Designing a nanobody against a bacterial thioesterase

The nanobody covers a stretch of β-strands and adjoining loops on a bacterial thioesterase, where exposed hydrophobic side chains lie among charged and polar ones. All structures and binding outcomes here come from computation, and none has been measured.

Target sequence: MFNSKVTIKSLNKLRNNMVGHVGIEFLEVSEGFIKASMPVDERTTQPFGLLHGGASVVLAETLCSVGALLHIDQEDQVAVGQEINANHIKSVKNGLVYGEAKAIHMGKKTHVWETRIVDEENQLICISRMTVAIITKKK

Starting nanobody: QVQLQESGGGLVQAGGSLRLSCAVSGIAISLLGMYWYRQAPGKQRELVAIIFTEGKIRYADSAKGRFTISRDNTKNTVYLQMDNLKPEDTAVYYCNARRHWDTYWGQGTQVTVSS

Computed backbone of the complex, before any changes:
């Protein structure tokens, strides 16, 4: 069940961690969908100045984990990343990239989310799929 | 059935201004990210400006300080105000709308800036 009370303003206040360190900014959240930007600069580039493939995975992981969290009973459950894969399609030197994650499956014990990361010209940079385990909290 | 129709293009002298409009039918623009792109002859299509569903705005470097994107939800229309136009701004300007992974394009409107 989607938590429709959550706003991008509230999500962006909770970035005092890796999400904030790499400059991720949430832009849209709705049922089964979440979108954010990430800068391509010294925080996210590899030694030759291109967007680090791992940074793209951080963006995808973040979107899918937050997306799953917003669709579970957070009082009784947690969402934990179980597997993520990514194919890196095109390099980027600067600007922003946009991650757009969509829920493919939201089961009782697992979610599957797919993320498309695009550059400012809407060209595909990375495609990623993540399995999120939904675990009942111990009391 | 989602349709985007650009208007407001034309011929203008350098230093002048134009206001482009993108009328959207079939869906409320409050549900859409709205984008302006342009394509000059022989060049690739490039981003000009974005207004996201939550109202945040982003400009390409070439547009900052000269162009303003805005929207009117009651008219279901997005605008691009272009000031201090230069010959380099000559291009076909395209309106683009996105909802999740769905993408919609207008037909484009020609802007020609003479020196």
């Amino acid at each position: 069940m989607f938590n429709s009370k959550v706003t991008i303003k509230s999500l962006n206040k909770l970035r005092n961690n890796m999400v904030g360190h790499v400059g991720i900014e949430f832009l849209e959240v709705s049922e089964g969908f979440i979108k954010a930007s990430m800068p391509v600069d010294e925080r996210t580039t590899q030694p030759f100045g291109l967007l680090h493939g791992g940074a793209s995975v951080v963006l995808a992981e973040t979107l899918c984990s937050v997306g799953a969290l917003l669709h579970i009973d957070q009082e009784d459950q947690v969402a934990v990343g179980q597997e993520i894969n990514a194919n890196h399609i095109k390099s980027v030197k600067n600007g922003l990239v946009y991650g757009e994650a969509k829920a493919i499956h939201m089961g009782k014990k697992t979610h599957v989310w797919e993320t498309r990361i695009v550059d400012e010209e809407n060209q595909l940079i990375c495609i990623s799929r993540m399995t999120v385990a939904i675990i009942t909290k111990k009391k | 059935q989602v349709q985007l129709q650009e208007s407001g293009g034309g011929l203008v002298q350098a230093g002048g201004s134009l206001r482009l409009s993108c009328a959207v039918s079939g869906i409320a623009i409050s549900l859409l990210g709205m984008y302006w792109y342009r394509q000059a002859p022989g060049k690739q299509r490039e981003l000009v400006a974005i207004i996201f569903t939550e109202g945040k705005i982003r400009y390409a470097d070439s547009a900052k300080g000269r162009f303003t994107i805005s929207r009117d939800n009651t008219k279901n229309t997005v605008y691009l105000q272009m000031d201090n136009l230069k010959p380099e701004d000559t291009a076909v300007y395209y309106c683009n709308a996105r909802r999740h992974w769905d993408t919609y394009w207008g037909q484009g409107t020609q802007v020609t800036v003479s020196s």

Residues are numbered sequentially along each chain, without an antibody numbering scheme. Each mutant is made from, and compared with, the parent sequence, meaning the best design so far.

1. Q: What does a charge reversal in the binder's CDR2, p.Arg58Glu, do?
A: It is predicted to be highly deleterious. Arg58 rests against target Leu96 and forms a salt bridge with target Glu120, whereas the mutant cannot be placed reliably. A glutamate would plausibly repel the former partner.

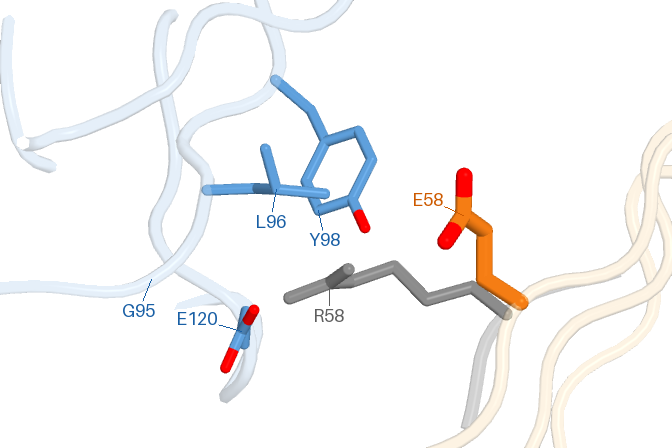
The p.Arg58Glu site, with the old side chain in gray, the new in orange, and target Gly95, Leu96, Tyr98 and Glu120 in blue. Throughout, dashed lines are the polar contacts of just the one model drawn; the text counts only contacts that most of the models share.

2. Q: What follows from removing a CDR3 side chain with p.Thr103Gly?
A: Predicted binding is much weaker, with no dependable pose. Thr103 only grazes target Asn122, so contacts hardly explain the loss. Glycine may make the loop too flexible.

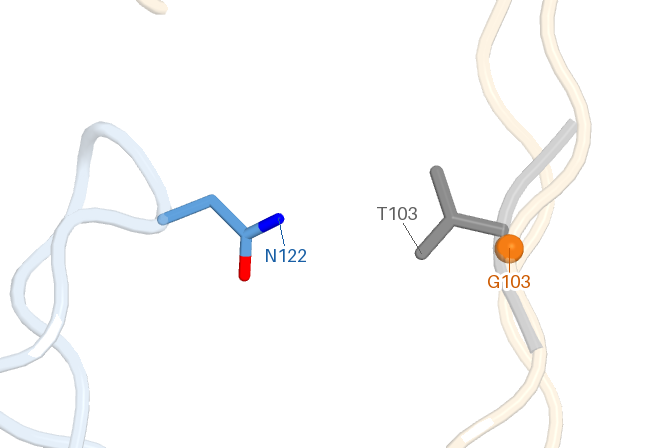
The change p.Thr103Gly beside target Asn122.

3. Q: How do p.Ile50Leu and p.Arg58Ile fare together in CDR2?
A: The pair is predicted to be damaging, and its placement is uncertain. Ile50 makes only slight contact with target Tyr98, while isoleucine at 58 cannot keep the salt bridge to target Glu120. The lost charge is a reasonable suspect, but neither change is isolated.

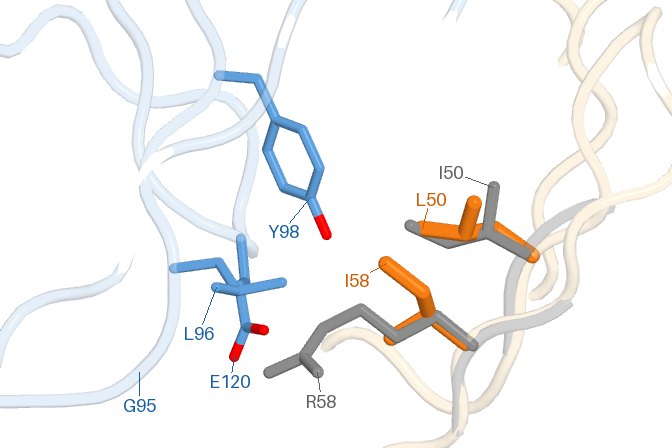
The changes p.Ile50Leu and p.Arg58Ile, overlaid on the parent's pose near target Leu96, Tyr98 and Glu120.

4. Q: What about an aromatic ring, p.Arg58Trp?
A: Predicted binding is far weaker, and no clear binding mode emerges. Tryptophan could in principle cover target Leu96, but it offers no positive charge to target Glu120. Bulk alone seems unable to replace arginine.

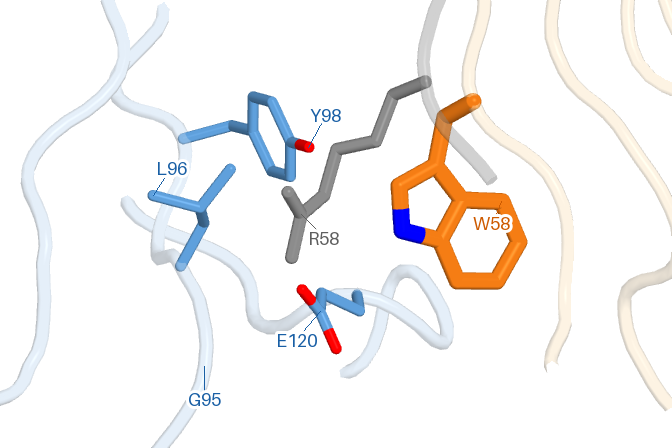
The change p.Arg58Trp with target Gly95, Leu96, Tyr98 and Glu120.

5. Q: What happens with p.Phe52Trp in CDR2 plus p.Thr103His in CDR3?
A: The combination is predicted to be deleterious. Phe52 lies against target Leu27 and Tyr98, and Thr103 brushes target Asn122. Either larger side chain might fit poorly, but the mutant has no trustworthy pose to show this.

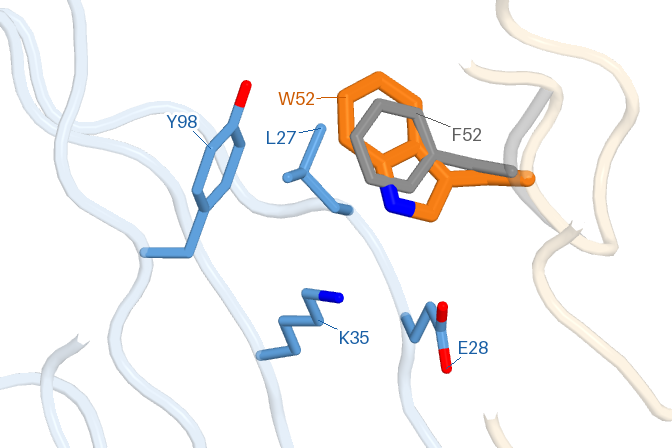
The change p.Phe52Trp among target Leu27, Glu28, Lys35 and Tyr98.

6. Q: And p.Phe52Asp combined with p.Arg98Tyr in CDR3?
A: Predicted binding is weaker, with the pose unresolved. Aspartate would bring a charge to the hydrophobic patch of target Leu27 and Tyr98, while tyrosine replaces an arginine that hydrogen-bonds to target Asn122. Either could be responsible.

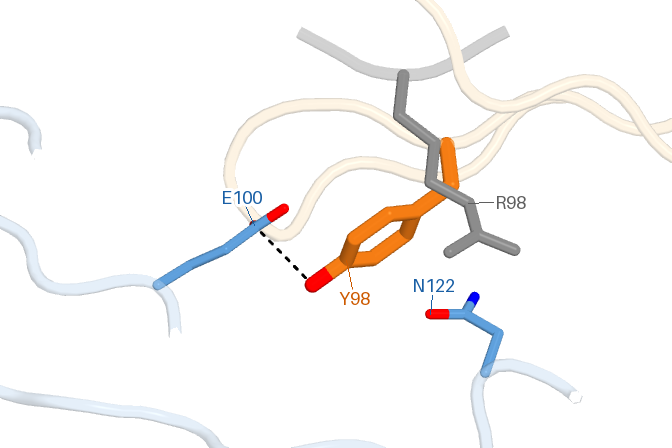
The change p.Arg98Tyr near target Glu100 and Asn122.

7. Q: What is the effect of p.Phe52Leu alone?
A: It is predicted to be damaging, and the mutant cannot be positioned with confidence. Leucine remains hydrophobic, which suggests that target Leu27 and Tyr98 prefer a flat ring to a branched chain.

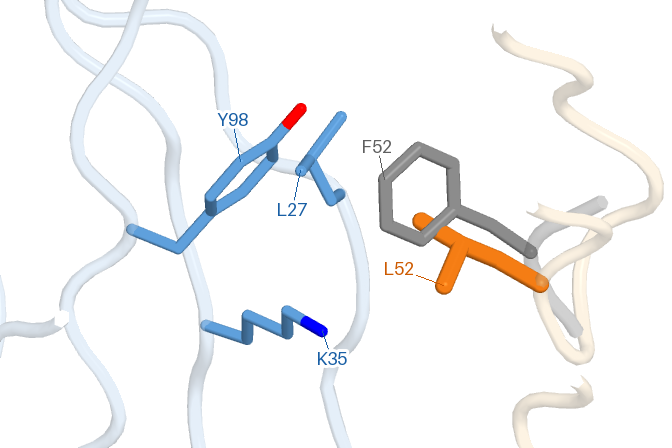
The change p.Phe52Leu facing target Leu27, Lys35 and Tyr98.

8. Q: What comes of exchanging one positive residue for another, p.Arg98Lys?
A: Predicted binding is much stronger, and this mutant becomes the parent sequence. Lys98 keeps the hydrogen bond to target Asn122 and adds a salt bridge to target Glu100. The backbone of binder Leu47 also gains a hydrogen bond to target Glu121. These gains apparently outweigh the new lysine's closeness to the like charge of target Lys35.

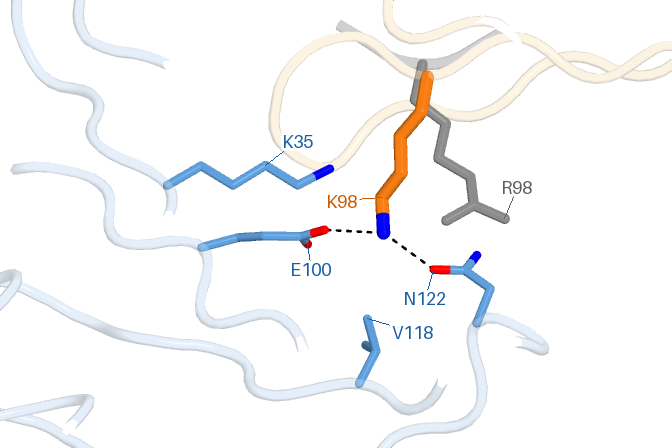
The change p.Arg98Lys with target Lys35, Glu100, Val118 and Asn122.

9. Q: How does p.Tyr35Asn in CDR1 fare?
A: It is predicted to be neutral and is not carried forward. Tyr35 hydrogen-bonds to target Lys35, whereas asparagine makes no lasting contact, and binder Lys56 loses its packing against target Glu25. In possible compensation, binder Tyr37 meets target Glu121 and binder Thr53 hydrogen-bonds to target Glu28.

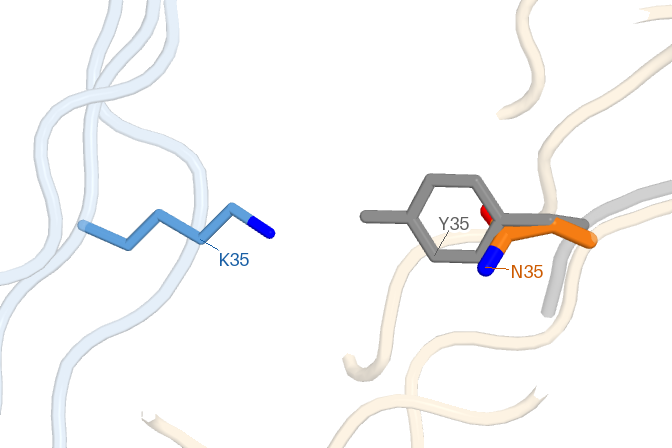
The change p.Tyr35Asn opposite target Lys35.

10. Q: What do p.Glu54Ile in CDR2 and p.His100Trp in CDR3 do together?
A: They are predicted to be severely damaging, leaving no reliable pose. In the parent sequence, Glu54 touches target Ile8, while His100 sits against target Phe33 and hydrogen-bonds to target Ser30. Tryptophan may be too large there, though the loss of glutamate could matter as much.

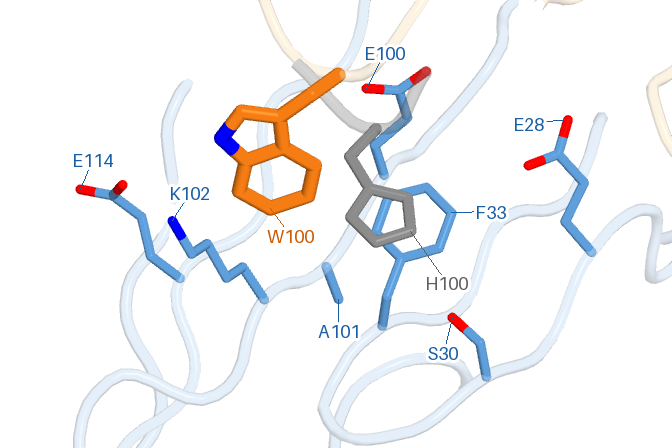
The change p.His100Trp, with target residues including Ser30, Phe33 and Glu100.

11. Q: What does p.Phe52Trp do by itself, with binder Lys98 in place?
A: Predicted binding is weaker. Tryptophan contacts target Leu27 and Tyr98 as phenylalanine does, and binder Tyr37 gains packing against target Glu121. The contacts do not explain the decline, although the bigger ring may fit less comfortably.

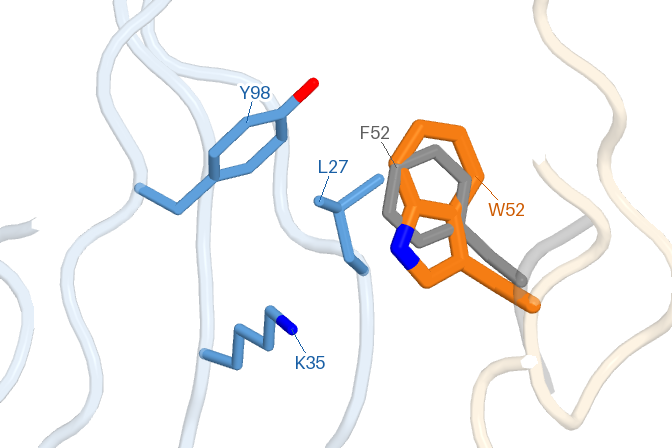
The change p.Phe52Trp beside target Leu27, Lys35 and Tyr98.

12. Q: What results from p.Gly33Ser in CDR1 with p.Thr103Gln in CDR3?
A: The pair is predicted to be beneficial, and both changes join the parent sequence. Ser33 lightly touches target Glu28 and Lys35, where glycine has no stable contact. The longer Gln103 packs against target Asn122, which threonine only skims. Binder Tyr37 gains contacts with target Glu121 and Asn122, and binder Lys98 no longer sits close to target Lys35. A better polar fit seems likely, but neither change can take sole credit.

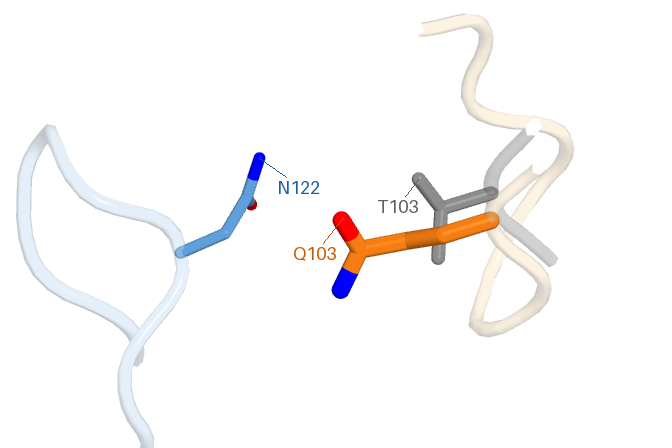
The change p.Thr103Gln next to target Asn122.

13. Q: How does the binder respond to p.Ile50Phe with p.Arg58Glu?
A: Predicted binding is far weaker, without a convincing pose. Ile50 grazes target Tyr98, while Arg58 now hydrogen-bonds to that tyrosine besides contacting target Leu96 and Glu120. Judging from mutant 1, the charge reversal may be enough to explain this, and the effect of phenylalanine remains unknown.

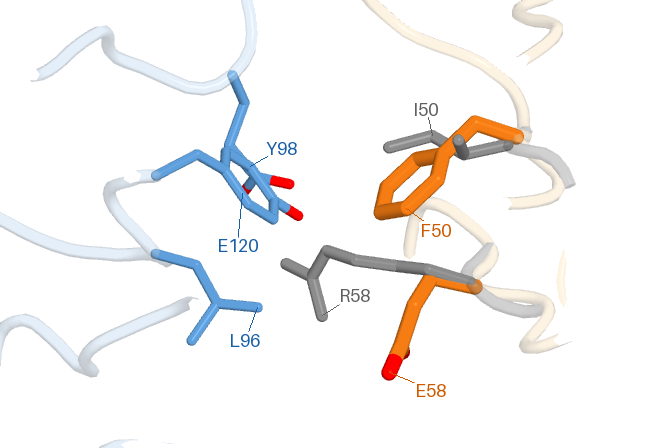
The changes p.Ile50Phe and p.Arg58Glu, overlaid on the parent's pose by target Leu96, Tyr98 and Glu120.

14. Q: What about p.Phe52His and p.Lys56Val, both in CDR2?
A: Together they are predicted to be advantageous, and both are kept. His52 preserves the packing against target Leu27 and Tyr98. Val56 trades lysine's salt bridge with target Glu25 for hydrophobic contact with target Leu27. Binder Ser33 gains a hydrogen bond to target Lys35, and binder Ile50 settles against target Tyr98, which loses its hydrogen bond from binder Arg58. The compact pair may let the surfaces meet more closely.

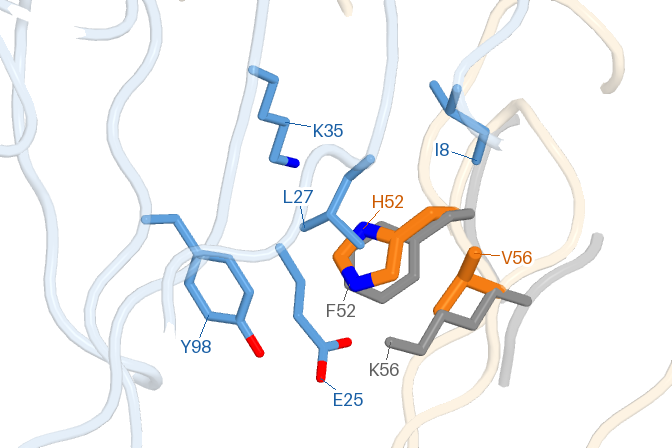
The changes p.Phe52His and p.Lys56Val with target Ile8, Glu25, Leu27, Lys35 and Tyr98.

15. Q: What happens with p.Val56Ala plus p.Lys98Arg?
A: This mutant is predicted to be strongly deleterious, so the parent sequence stands. Alanine scarcely reaches target Leu27, which valine covers. Arg98 retains lysine's contacts with target Glu100 and Asn122, and binder Asn96 gains a hydrogen bond to the latter. Lost packing may contribute, and mutant 8 suggests a cost for arginine that these contacts do not reveal.

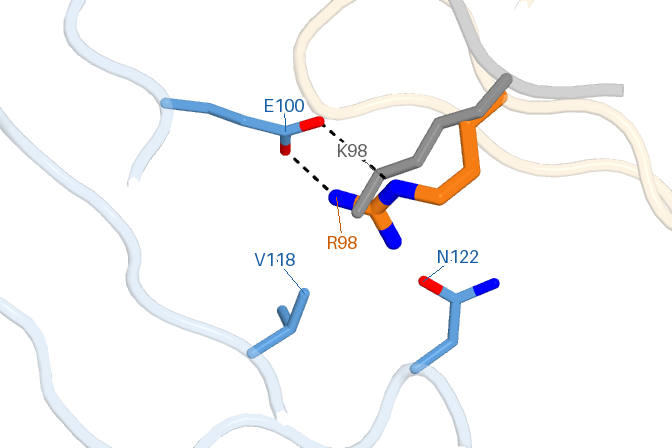
The change p.Lys98Arg near target Glu100, Val118 and Asn122.

The best design overall is mutant 14, carrying p.Gly33Ser, p.Phe52His, p.Lys56Val, p.Arg98Lys and p.Thr103Gln. Its interface is modelled with confidence, and its predicted binding is much stronger than that of the starting nanobody.

Final nanobody: QVQLQESGGGLVQAGGSLRLSCAVSGIAISLLSMYWYRQAPGKQRELVAIIHTEGVIRYADSAKGRFTISRDNTKNTVYLQMDNLKPEDTAVYYCNAKRHWDQYWGQGTQVTVSS

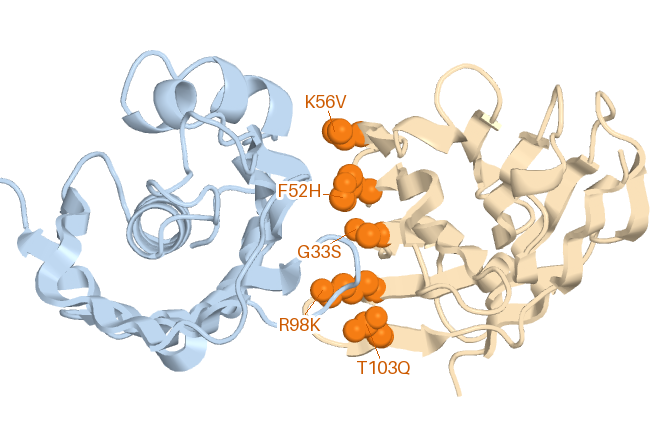
The final complex, with the target in pale blue, the binder in pale orange, and side chains that differ from the start as orange spheres.

What, then, does this target want? The predictions favor two well-placed positive charges on the binder: Arg58 for target Glu120, and Lys98 for target Glu100 and Asn122. Lysine at 98 is the only improvement traced to a single change.

Over target Leu27 and Tyr98, they favor a modest ring at binder position 52, either phenylalanine or histidine, the latter tested only alongside Val56. Polar Ser33 and Gln103, also favored as a pair, hydrogen-bond to target Lys35 and Asn122 respectively in the final model. Binder His100 covers target Phe33, and binder Trp101 lies across target Lys102, Glu114 and Arg116. Framework residues Tyr37, Arg45 and Leu47 hold the target loop from Glu120 to Asn122, although, like Trp101, they are never varied.

The predictions argue against replacing binder Arg58, and against leucine or tryptophan at 52, arginine at 98 and glycine at 103. Aspartate at 52, alanine at 56 and tryptophan at 100 also deserve caution, though each appears only in combination with another change.